The target is a DUF2147 domain-containing protein from Flavobacteriaceae, possibly just one domain of it. The binder, an antibody Fv, sits on a site made of strands and loops.

Target sequence: MKQLLLTFLCLITLISCAQNNDEIVGTWTVKNQYYEAEYEVVEYKGKFFGKIHYYNDGKNEYKGNNEKKDYFLTDVEKKGKKYINGKMYLPGGSYYEVIFTLKNKDKLEALMTVEGQPYKETWKRKKKK

Starting Fv: VH: QVQLQHSGGGLEQPGGSLRISCAASGFTYYTYVDSWVRQAPGKGLQWVSTISASGGDTHYADSVRGRFTVSRDTSKNMVYLQMNSLRVEDTALYYCVKKYLVRSFWGQGTLVTVSS VL: DIQMTQSPATLSVSPGETVTLSCRASQSVEIFLAWYRHKAGQAPMILVSGAKYRRSGAPARFSGSGYGTEFTLTITSLQSEDFAVYYCLQEDDLPETFGQGTKVEVK

Predicted structure:
Amino acid sequence: MKQLLLTFLCLITLISCAQNNDEIVGTWTVKNQYYEAEYEVVEYKGKFFGKIHYYNDGKNEYKGNNEKKDYFLTDVEKKGKKYINGKMYLPGGSYYEVIFTLKNKDKLEALMTVEGQPYKETWKRKKKK
Amino acid sequence: QVQLQHSGGGLEQPGGSLRISCAASGFTYYTYVDSWVRQAPGKGLQWVSTISASGGDTHYADSVRGRFTVSRDTSKNMVYLQMNSLRVEDTALYYCVKKYLVRSFWGQGTLVTVSS
Amino acid sequence: DIQMTQSPATLSVSPGETVTLSCRASQSVEIFLAWYRHKAGQAPMILVSGAKYRRSGAPARFSGSGYGTEFTLTITSLQSEDFAVYYCLQEDDLPETFGQGTKVEVK
Repeated sequence: MKQLLLTFLCLITLISCAQNNDEIVGTWTVKNQYYEAEYEVVEYKGKFFGKIHYYNDGKNEYKGNNEKKDYFLTDVEKKGKKYINGKMYLPGGSYYEVIFTLKNKDKLEALMTVEGQPYKETWKRKKKK
Repeated sequence: QVQLQHSGGGLEQPGGSLRISCAASGFTYYTYVDSWVRQAPGKGLQWVSTISASGGDTHYADSVRGRFTVSRDTSKNMVYLQMNSLRVEDTALYYCVKKYLVRSFWGQGTLVTVSS
Repeated sequence: DIQMTQSPATLSVSPGETVTLSCRASQSVEIFLAWYRHKAGQAPMILVSGAKYRRSGAPARFSGSGYGTEFTLTITSLQSEDFAVYYCLQEDDLPETFGQGTKVEVK
């Protein structure tokens, strides 16, 4: 009885686990007036982290390094409908505080604090072909 | 501290061409969004064109689209506005504006006069 | 394009007075609104960005307010350098667009 319920829940959660990763997890593309990039958000020990697959701002180009756990985005926590307390690091080691909101399953809004002022950008989920 | 130096203004005839430029002094870590803003005599400020920091995407006011071209030489920290098929109504003081996130920097402007 | 409408077109006031300038957008620009002071013979000077965030170098007598389509700039205790033309600029969508300006002149 207990094992059947766990098996049933695992079967449901296996279907939902393929879709039951937190919705912020995945690969996101950014294209705006400043740069284009591809980021991956992962979950680790109940928090969310971001790594760079690709970044280019016309002057600097970066390719991801999968050997390093060298995250540009750290310590994001889900709280209700928002993802708070994120630190989004610059190359020099300083960071912007960031809050994320999923506008829909494919659109993630990043709200950064830049010199005390909110600054917003949109991340779009990378679609598979 | 970013300081901007204009050049290339002057007098031109209708139908003529001018290229104006804006140079940034010093080393900059970032690629800025560059815009041109103009003020005709007795008029307010008017946005003219923008070139994105990445990818080189360009945008133009309807009044100049097809006649003006914005471009950048990142290695020289230069932004240019090529103005072709000039009209009398293009007479204005042209400012370059560099933006990075919440920061903006304005040049002193260069005067373009279009008259017969 | 987002149309920006400023009011009043002209203010005639005395030094030391407090004034409020208005800017209205034809559609929401959220907080993405800047205020500039433009004195003849000088480059425009940014005073406020993000509707209410005073920029470095802008005097403390300037304060901005608003969200969406309605915005104000308040100048307390006007100084001689404040008799100038003021522009709002929406930075939400391209093309970025200026209001037509408000001229603040000495009475």

The site includes Gln33, Tyr34 and Glu36, a polar loop from Asp57 to Asn60, and the stretch from Val114 to Lys120. Antibody residues carry HC or LC for heavy or light chain, and residues without a prefix belong to the target. Numbering is sequential along each chain.

All structures and binding effects here are computational estimates that only experiments could confirm. Each step is compared with the parent sequence, meaning the best design so far.

Problem: What does HC Gly56Arg do in CDR-H2?

Solution: It is predicted to be tolerated, ranking about level, and the parent sequence stays. The glycine has no steady contact, whereas the arginine forms a salt bridge with Glu36. It also approaches the target's positively charged Lys31, so repulsion may offset the attraction.

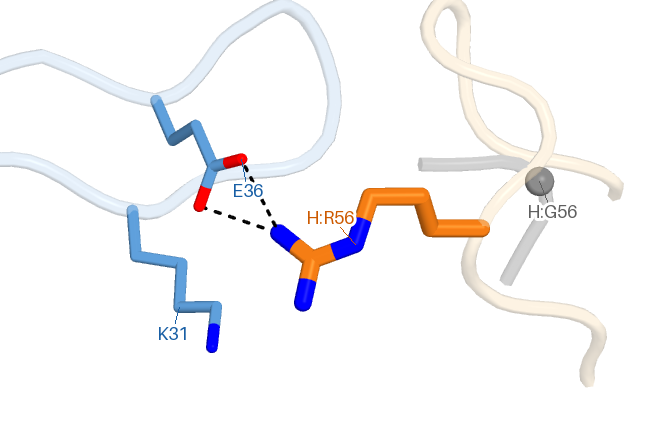
HC Gly56Arg near Lys31 and Glu36, with the old side chain gray, the new one orange and target residues blue. These views use one predicted model apiece and draw its polar contacts as dashes; the text goes by what most predictions agree on, which may be fewer bonds.

Problem: How does HC Ala53Thr + LC Tyr53Thr fare?

Solution: It ranks lower and is dropped. In the parent sequence, HC Ala53 shares a backbone hydrogen bond with Gln33 and touches Tyr34, while LC Tyr53 lies across Gly116, Gln117 and Pro118. The mutant cannot be placed reliably, leaving its contacts unknown and neither threonine singled out.

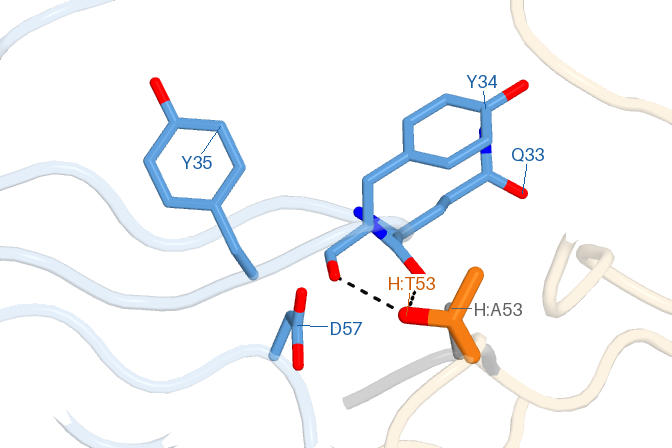
HC Ala53Thr beside target Gln33, Tyr34, Tyr35 and Asp57.

Problem: What follows from HC Thr28Trp + HC Tyr29Leu in CDR-H1?

Solution: A large predicted loss. HC Thr28 originally makes a backbone hydrogen bond to Lys59, and HC Tyr29 rests against Pro91. Shifting aromatic bulk along the loop might disturb its fit, but the modelled complex is too uncertain to tell.

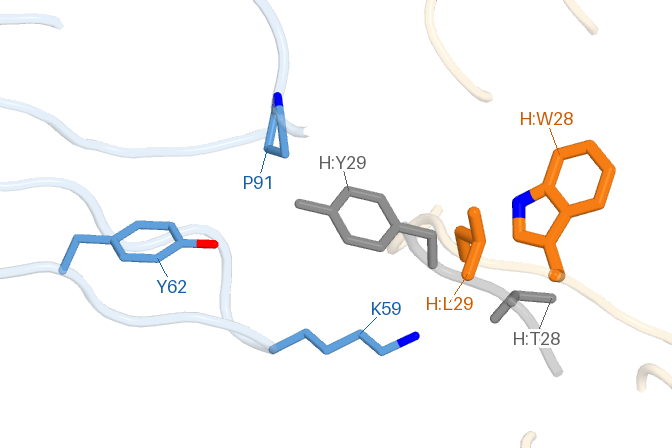
HC Thr28Trp + HC Tyr29Leu with target Lys59, Tyr62 and Pro91.

Problem: What about HC Ser52Thr + LC Ser49Asn?

Solution: The pair is neutral by the score and is not kept. HC Thr52 touches Gln33 as the serine does, and the framework residue LC Asn49 preserves the hydrogen bond to Gln117. These small polar side chains appear to do much the same jobs.

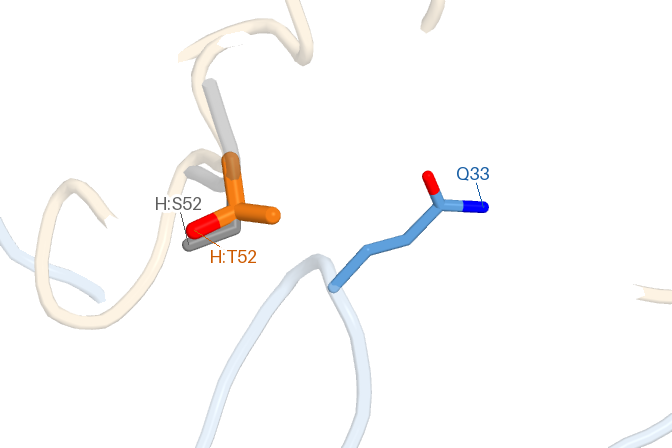
HC Ser52Thr next to target Gln33.

Problem: How does the design respond to HC Thr28Val + LC Gly50Asn?

Solution: The combination is disfavored by the calculation. It replaces the threonine whose backbone bonds to Lys59 and adds a side chain where LC Gly50 only grazes Gln117. Crowding is possible, although no dependable structure emerges to show it.

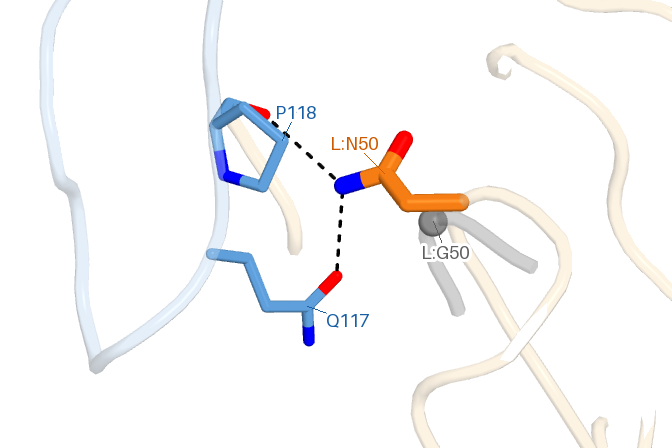
LC Gly50Asn with target Gln117 and Pro118.

Problem: What happens with HC Val102Leu in CDR-H3?

Solution: It is predicted to be severely damaging. HC Val102 nestles against Val114, Glu115 and Gln117, while the leucine variant has no convincing placement. Both residues are hydrophobic, so shape is the likely issue: leucine reaches farther and branches one carbon later.

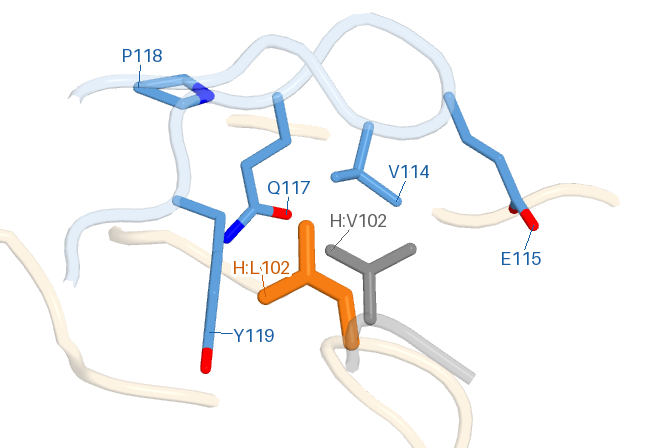
HC Val102Leu among target Val114, Glu115, Gln117, Pro118 and Tyr119.

Problem: Where does HC Tyr100Phe + HC Val102Gly rank?

Solution: It ranks far lower. HC Tyr100, which leans on Tyr34, loses its hydroxyl, and HC Val102 loses its whole side chain. Glycine could leave a gap and loosen the loop, but the new geometry is unresolved and the two effects cannot be separated.

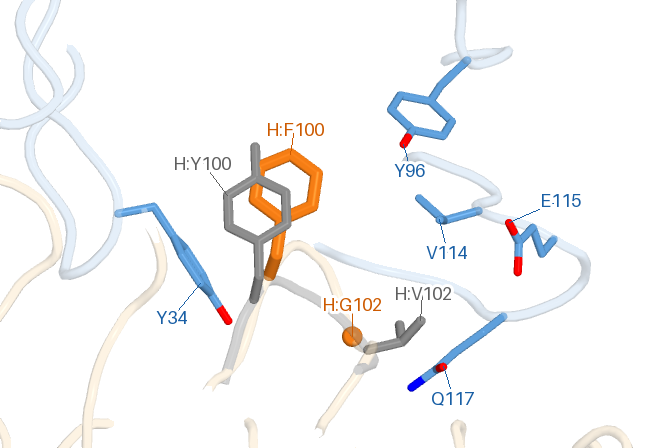
HC Tyr100Phe + HC Val102Gly with target Tyr34, Tyr96, Val114, Glu115 and Gln117.

Problem: What is the effect of HC Tyr29Lys + LC Leu94Tyr?

Solution: The result is inferior by the score. A flexible, charged side chain replaces the ring against Pro91, and a larger ring replaces the CDR-L3 leucine against Gln33. Without a trustworthy model of the complex, the cause remains open.

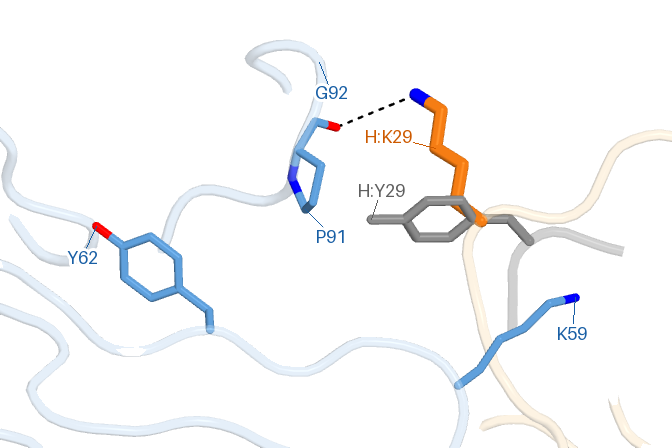
HC Tyr29Lys near target Lys59, Tyr62, Pro91 and Gly92.

Problem: What comes of HC Ser54Asp + LC Tyr53Trp?

Solution: The calculation strongly disfavors it. HC Ser54 hydrogen-bonds to the backbone of Asn32 and Tyr35 and touches Asp57, which could repel an aspartate. Tryptophan may also be too bulky for the place LC Tyr53 occupies over Gly116 to Pro118. Both ideas are tentative because the mutant's position is uncertain.

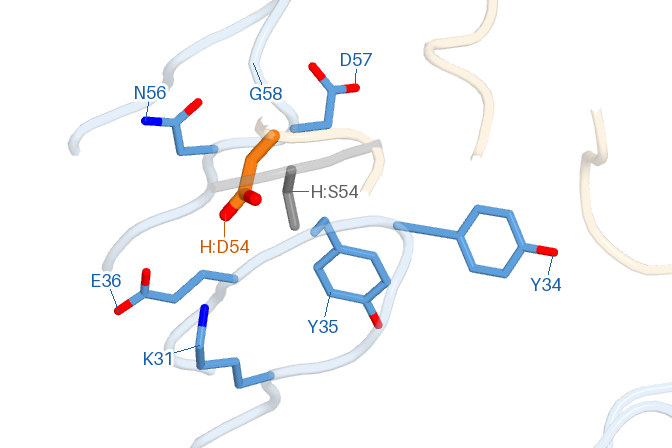
HC Ser54Asp with target residues including Tyr35, Glu36 and Asp57.

Problem: How does HC Thr31Ser + LC Ser49Gly compare?

Solution: It ranks about the same, so the starting design remains the parent sequence. HC Thr31 only skims Asp57 to Lys59, whereas the serine hydrogen-bonds to Asp57. Meanwhile, LC Gly49 gives up the hydrogen bond to Gln117, and the two changes may cancel.

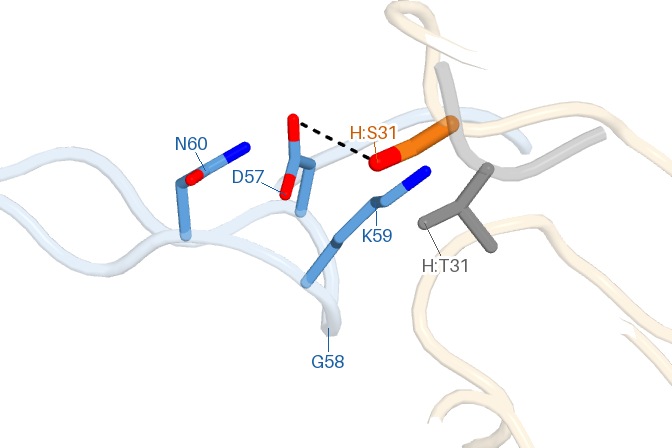
HC Thr31Ser beside the target loop from Asp57 to Asn60.

Problem: What happens with HC Thr31Lys + HC Ala53Val?

Solution: The pair is predicted to be advantageous and becomes the parent sequence. HC Lys31 lies against Lys59, which the threonine hardly reaches. HC Val53 keeps the backbone bond with Gln33 and offers Tyr34 a larger nonpolar surface, possibly a snugger fit.

Elsewhere, HC Lys99 gains a backbone hydrogen bond to Tyr34 and LC Glu30 a salt bridge with Lys103, while HC Thr28 loses its bond to Lys59 and HC Tyr29 leaves Pro91. Neither mutation can be credited alone.

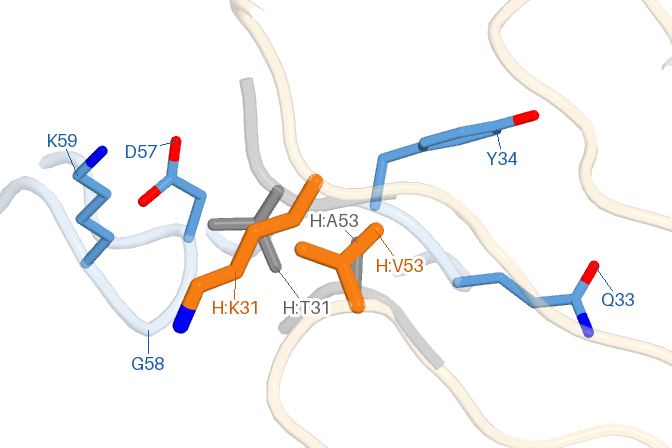
HC Thr31Lys + HC Ala53Val with target Gln33, Tyr34, Asp57, Gly58 and Lys59.

Problem: How does HC Gly56Arg + LC Tyr53Ile fare?

Solution: It is a predicted gain, and both mutations are carried forward. The arginine again reaches Glu36, this time with no close approach to target Lys31 apparent. LC Ile53 contacts Gln117 where the tyrosine contacts Pro118, and HC Leu101 settles against Tyr34. The arginine alone was neutral in an earlier background, so the gain could reflect the isoleucine, the changed surroundings or both.

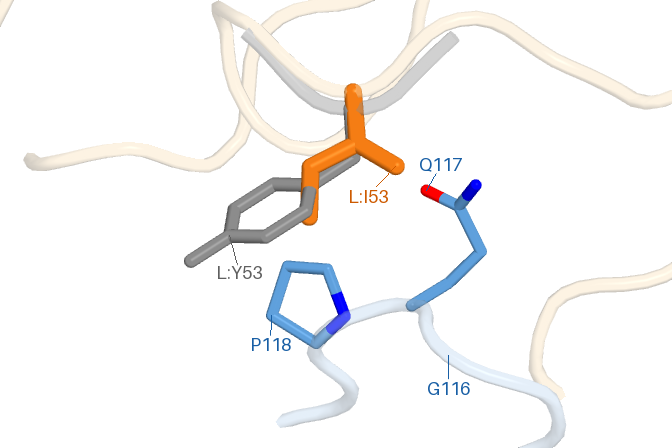
LC Tyr53Ile beside target Gly116, Gln117 and Pro118.

Problem: What does HC Ser104Pro do in CDR-H3?

Solution: It ranks higher and joins the parent sequence. Neither serine nor proline steadily touches the target, so the effect is presumably indirect, perhaps because proline restricts the loop's backbone. HC Tyr30 gains a hydrogen bond to Asp57 and LC Phe32 meets Pro118, while HC Arg103 loses its close packing with Glu115 but keeps the salt bridge.

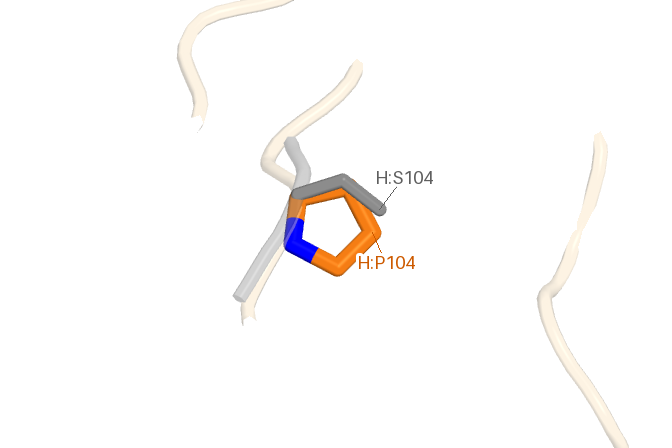
HC Ser104Pro, with no target residue close enough to draw.

Problem: What is the effect of HC Lys99Trp?

Solution: It is a predicted loss and is discarded. The backbone hydrogen bond to Tyr34 survives the swap. However, neighboring HC Tyr100 loses contact with Tyr34, suggesting that the bulky indole shifts the loop, even though HC Arg103 regains its packing with Glu115.

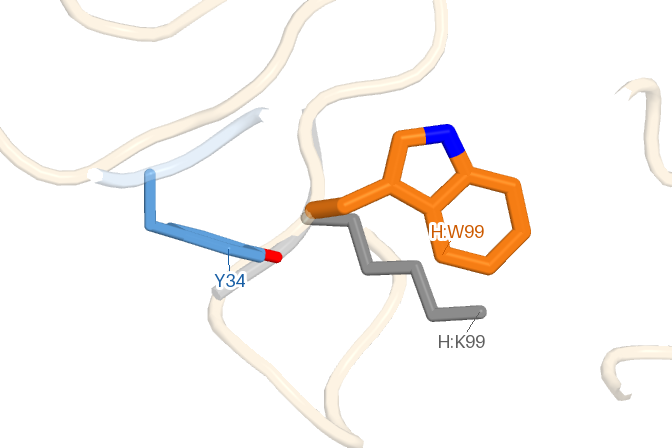
HC Lys99Trp near target Tyr34.

Problem: What about HC Val53Tyr?

Solution: It is inferior by the score, so valine stays. Tyrosine retains the contacts with Gln33 and Tyr34 and extends to Asp57 and Lys59. HC Tyr30 loses its hold on those same loop residues, including its hydrogen bond, so the new ring seems to displace a better partner.

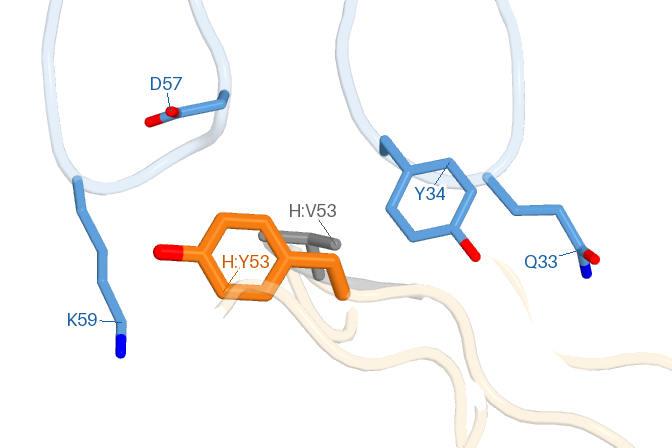
HC Val53Tyr with target Gln33, Tyr34, Asp57 and Lys59.

Problem: Where does LC Ser49Asn + LC Gly50Ala rank?

Solution: It ranks lower and is not adopted. Both original residues only brush the target in this parent sequence, whereas LC Asn49 hydrogen-bonds to Gln117 and LC Ala50 rests on Pro118. These added contacts do not explain the predicted loss.

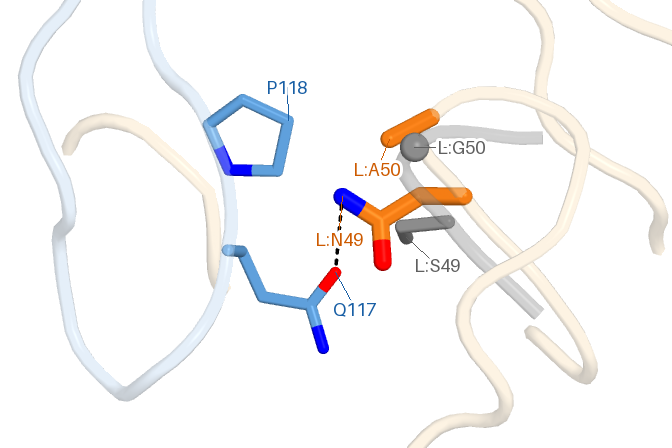
LC Ser49Asn + LC Gly50Ala beside target Gln117 and Pro118.

The best design overall carries HC Thr31Lys + HC Ala53Val + HC Gly56Arg + HC Ser104Pro + LC Tyr53Ile. It ranks far higher than the start, and its interface is modelled with confidence.

Final Fv: VH: QVQLQHSGGGLEQPGGSLRISCAASGFTYYKYVDSWVRQAPGKGLQWVSTISVSGRDTHYADSVRGRFTVSRDTSKNMVYLQMNSLRVEDTALYYCVKKYLVRPFWGQGTLVTVSS VL: DIQMTQSPATLSVSPGETVTLSCRASQSVEIFLAWYRHKAGQAPMILVSGAKIRRSGAPARFSGSGYGTEFTLTITSLQSEDFAVYYCLQEDDLPETFGQGTKVEVK

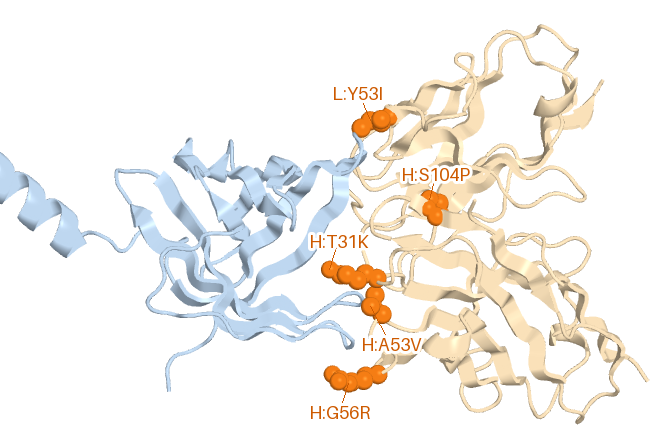
The final complex, with the target pale blue, the binder pale orange and side chains that differ from the start as orange spheres.

The predictions favor a closely fitted hydrophobic center. HC Leu101 contacts Tyr34, Tyr96, Val114 and Tyr119, while HC Val33, HC Val53 and HC Tyr100 also gather around Tyr34. Compact valine suits both HC position 53 and HC position 102, the latter against Val114, Gln117 and Tyr119. Backbone hydrogen bonds engage Gln33 and Tyr34, and proline is favored at HC position 104. The nonpolar LC Ile31, LC Phe32 and LC Ile53 extend the patch over Gln117 and Pro118.

Around that center, the favored design matches polar groups. HC Tyr30 hydrogen-bonds to Asp57 and Asn60, and HC Lys31 now bonds to Tyr55. Positive HC Arg56 and HC Arg103 pair with Glu36 and Glu115, while negative LC Glu30 and LC Asp92 pair with Lys103 and Lys120.

The clearest mutations to avoid are HC Val102Leu, HC Lys99Trp and HC Val53Tyr, each disfavored on its own. An acidic side chain beside Asp57 is also suspect, though it was tried only in a pair. At this site, the predictions favor side chains that fit without disturbing their neighbors' contacts.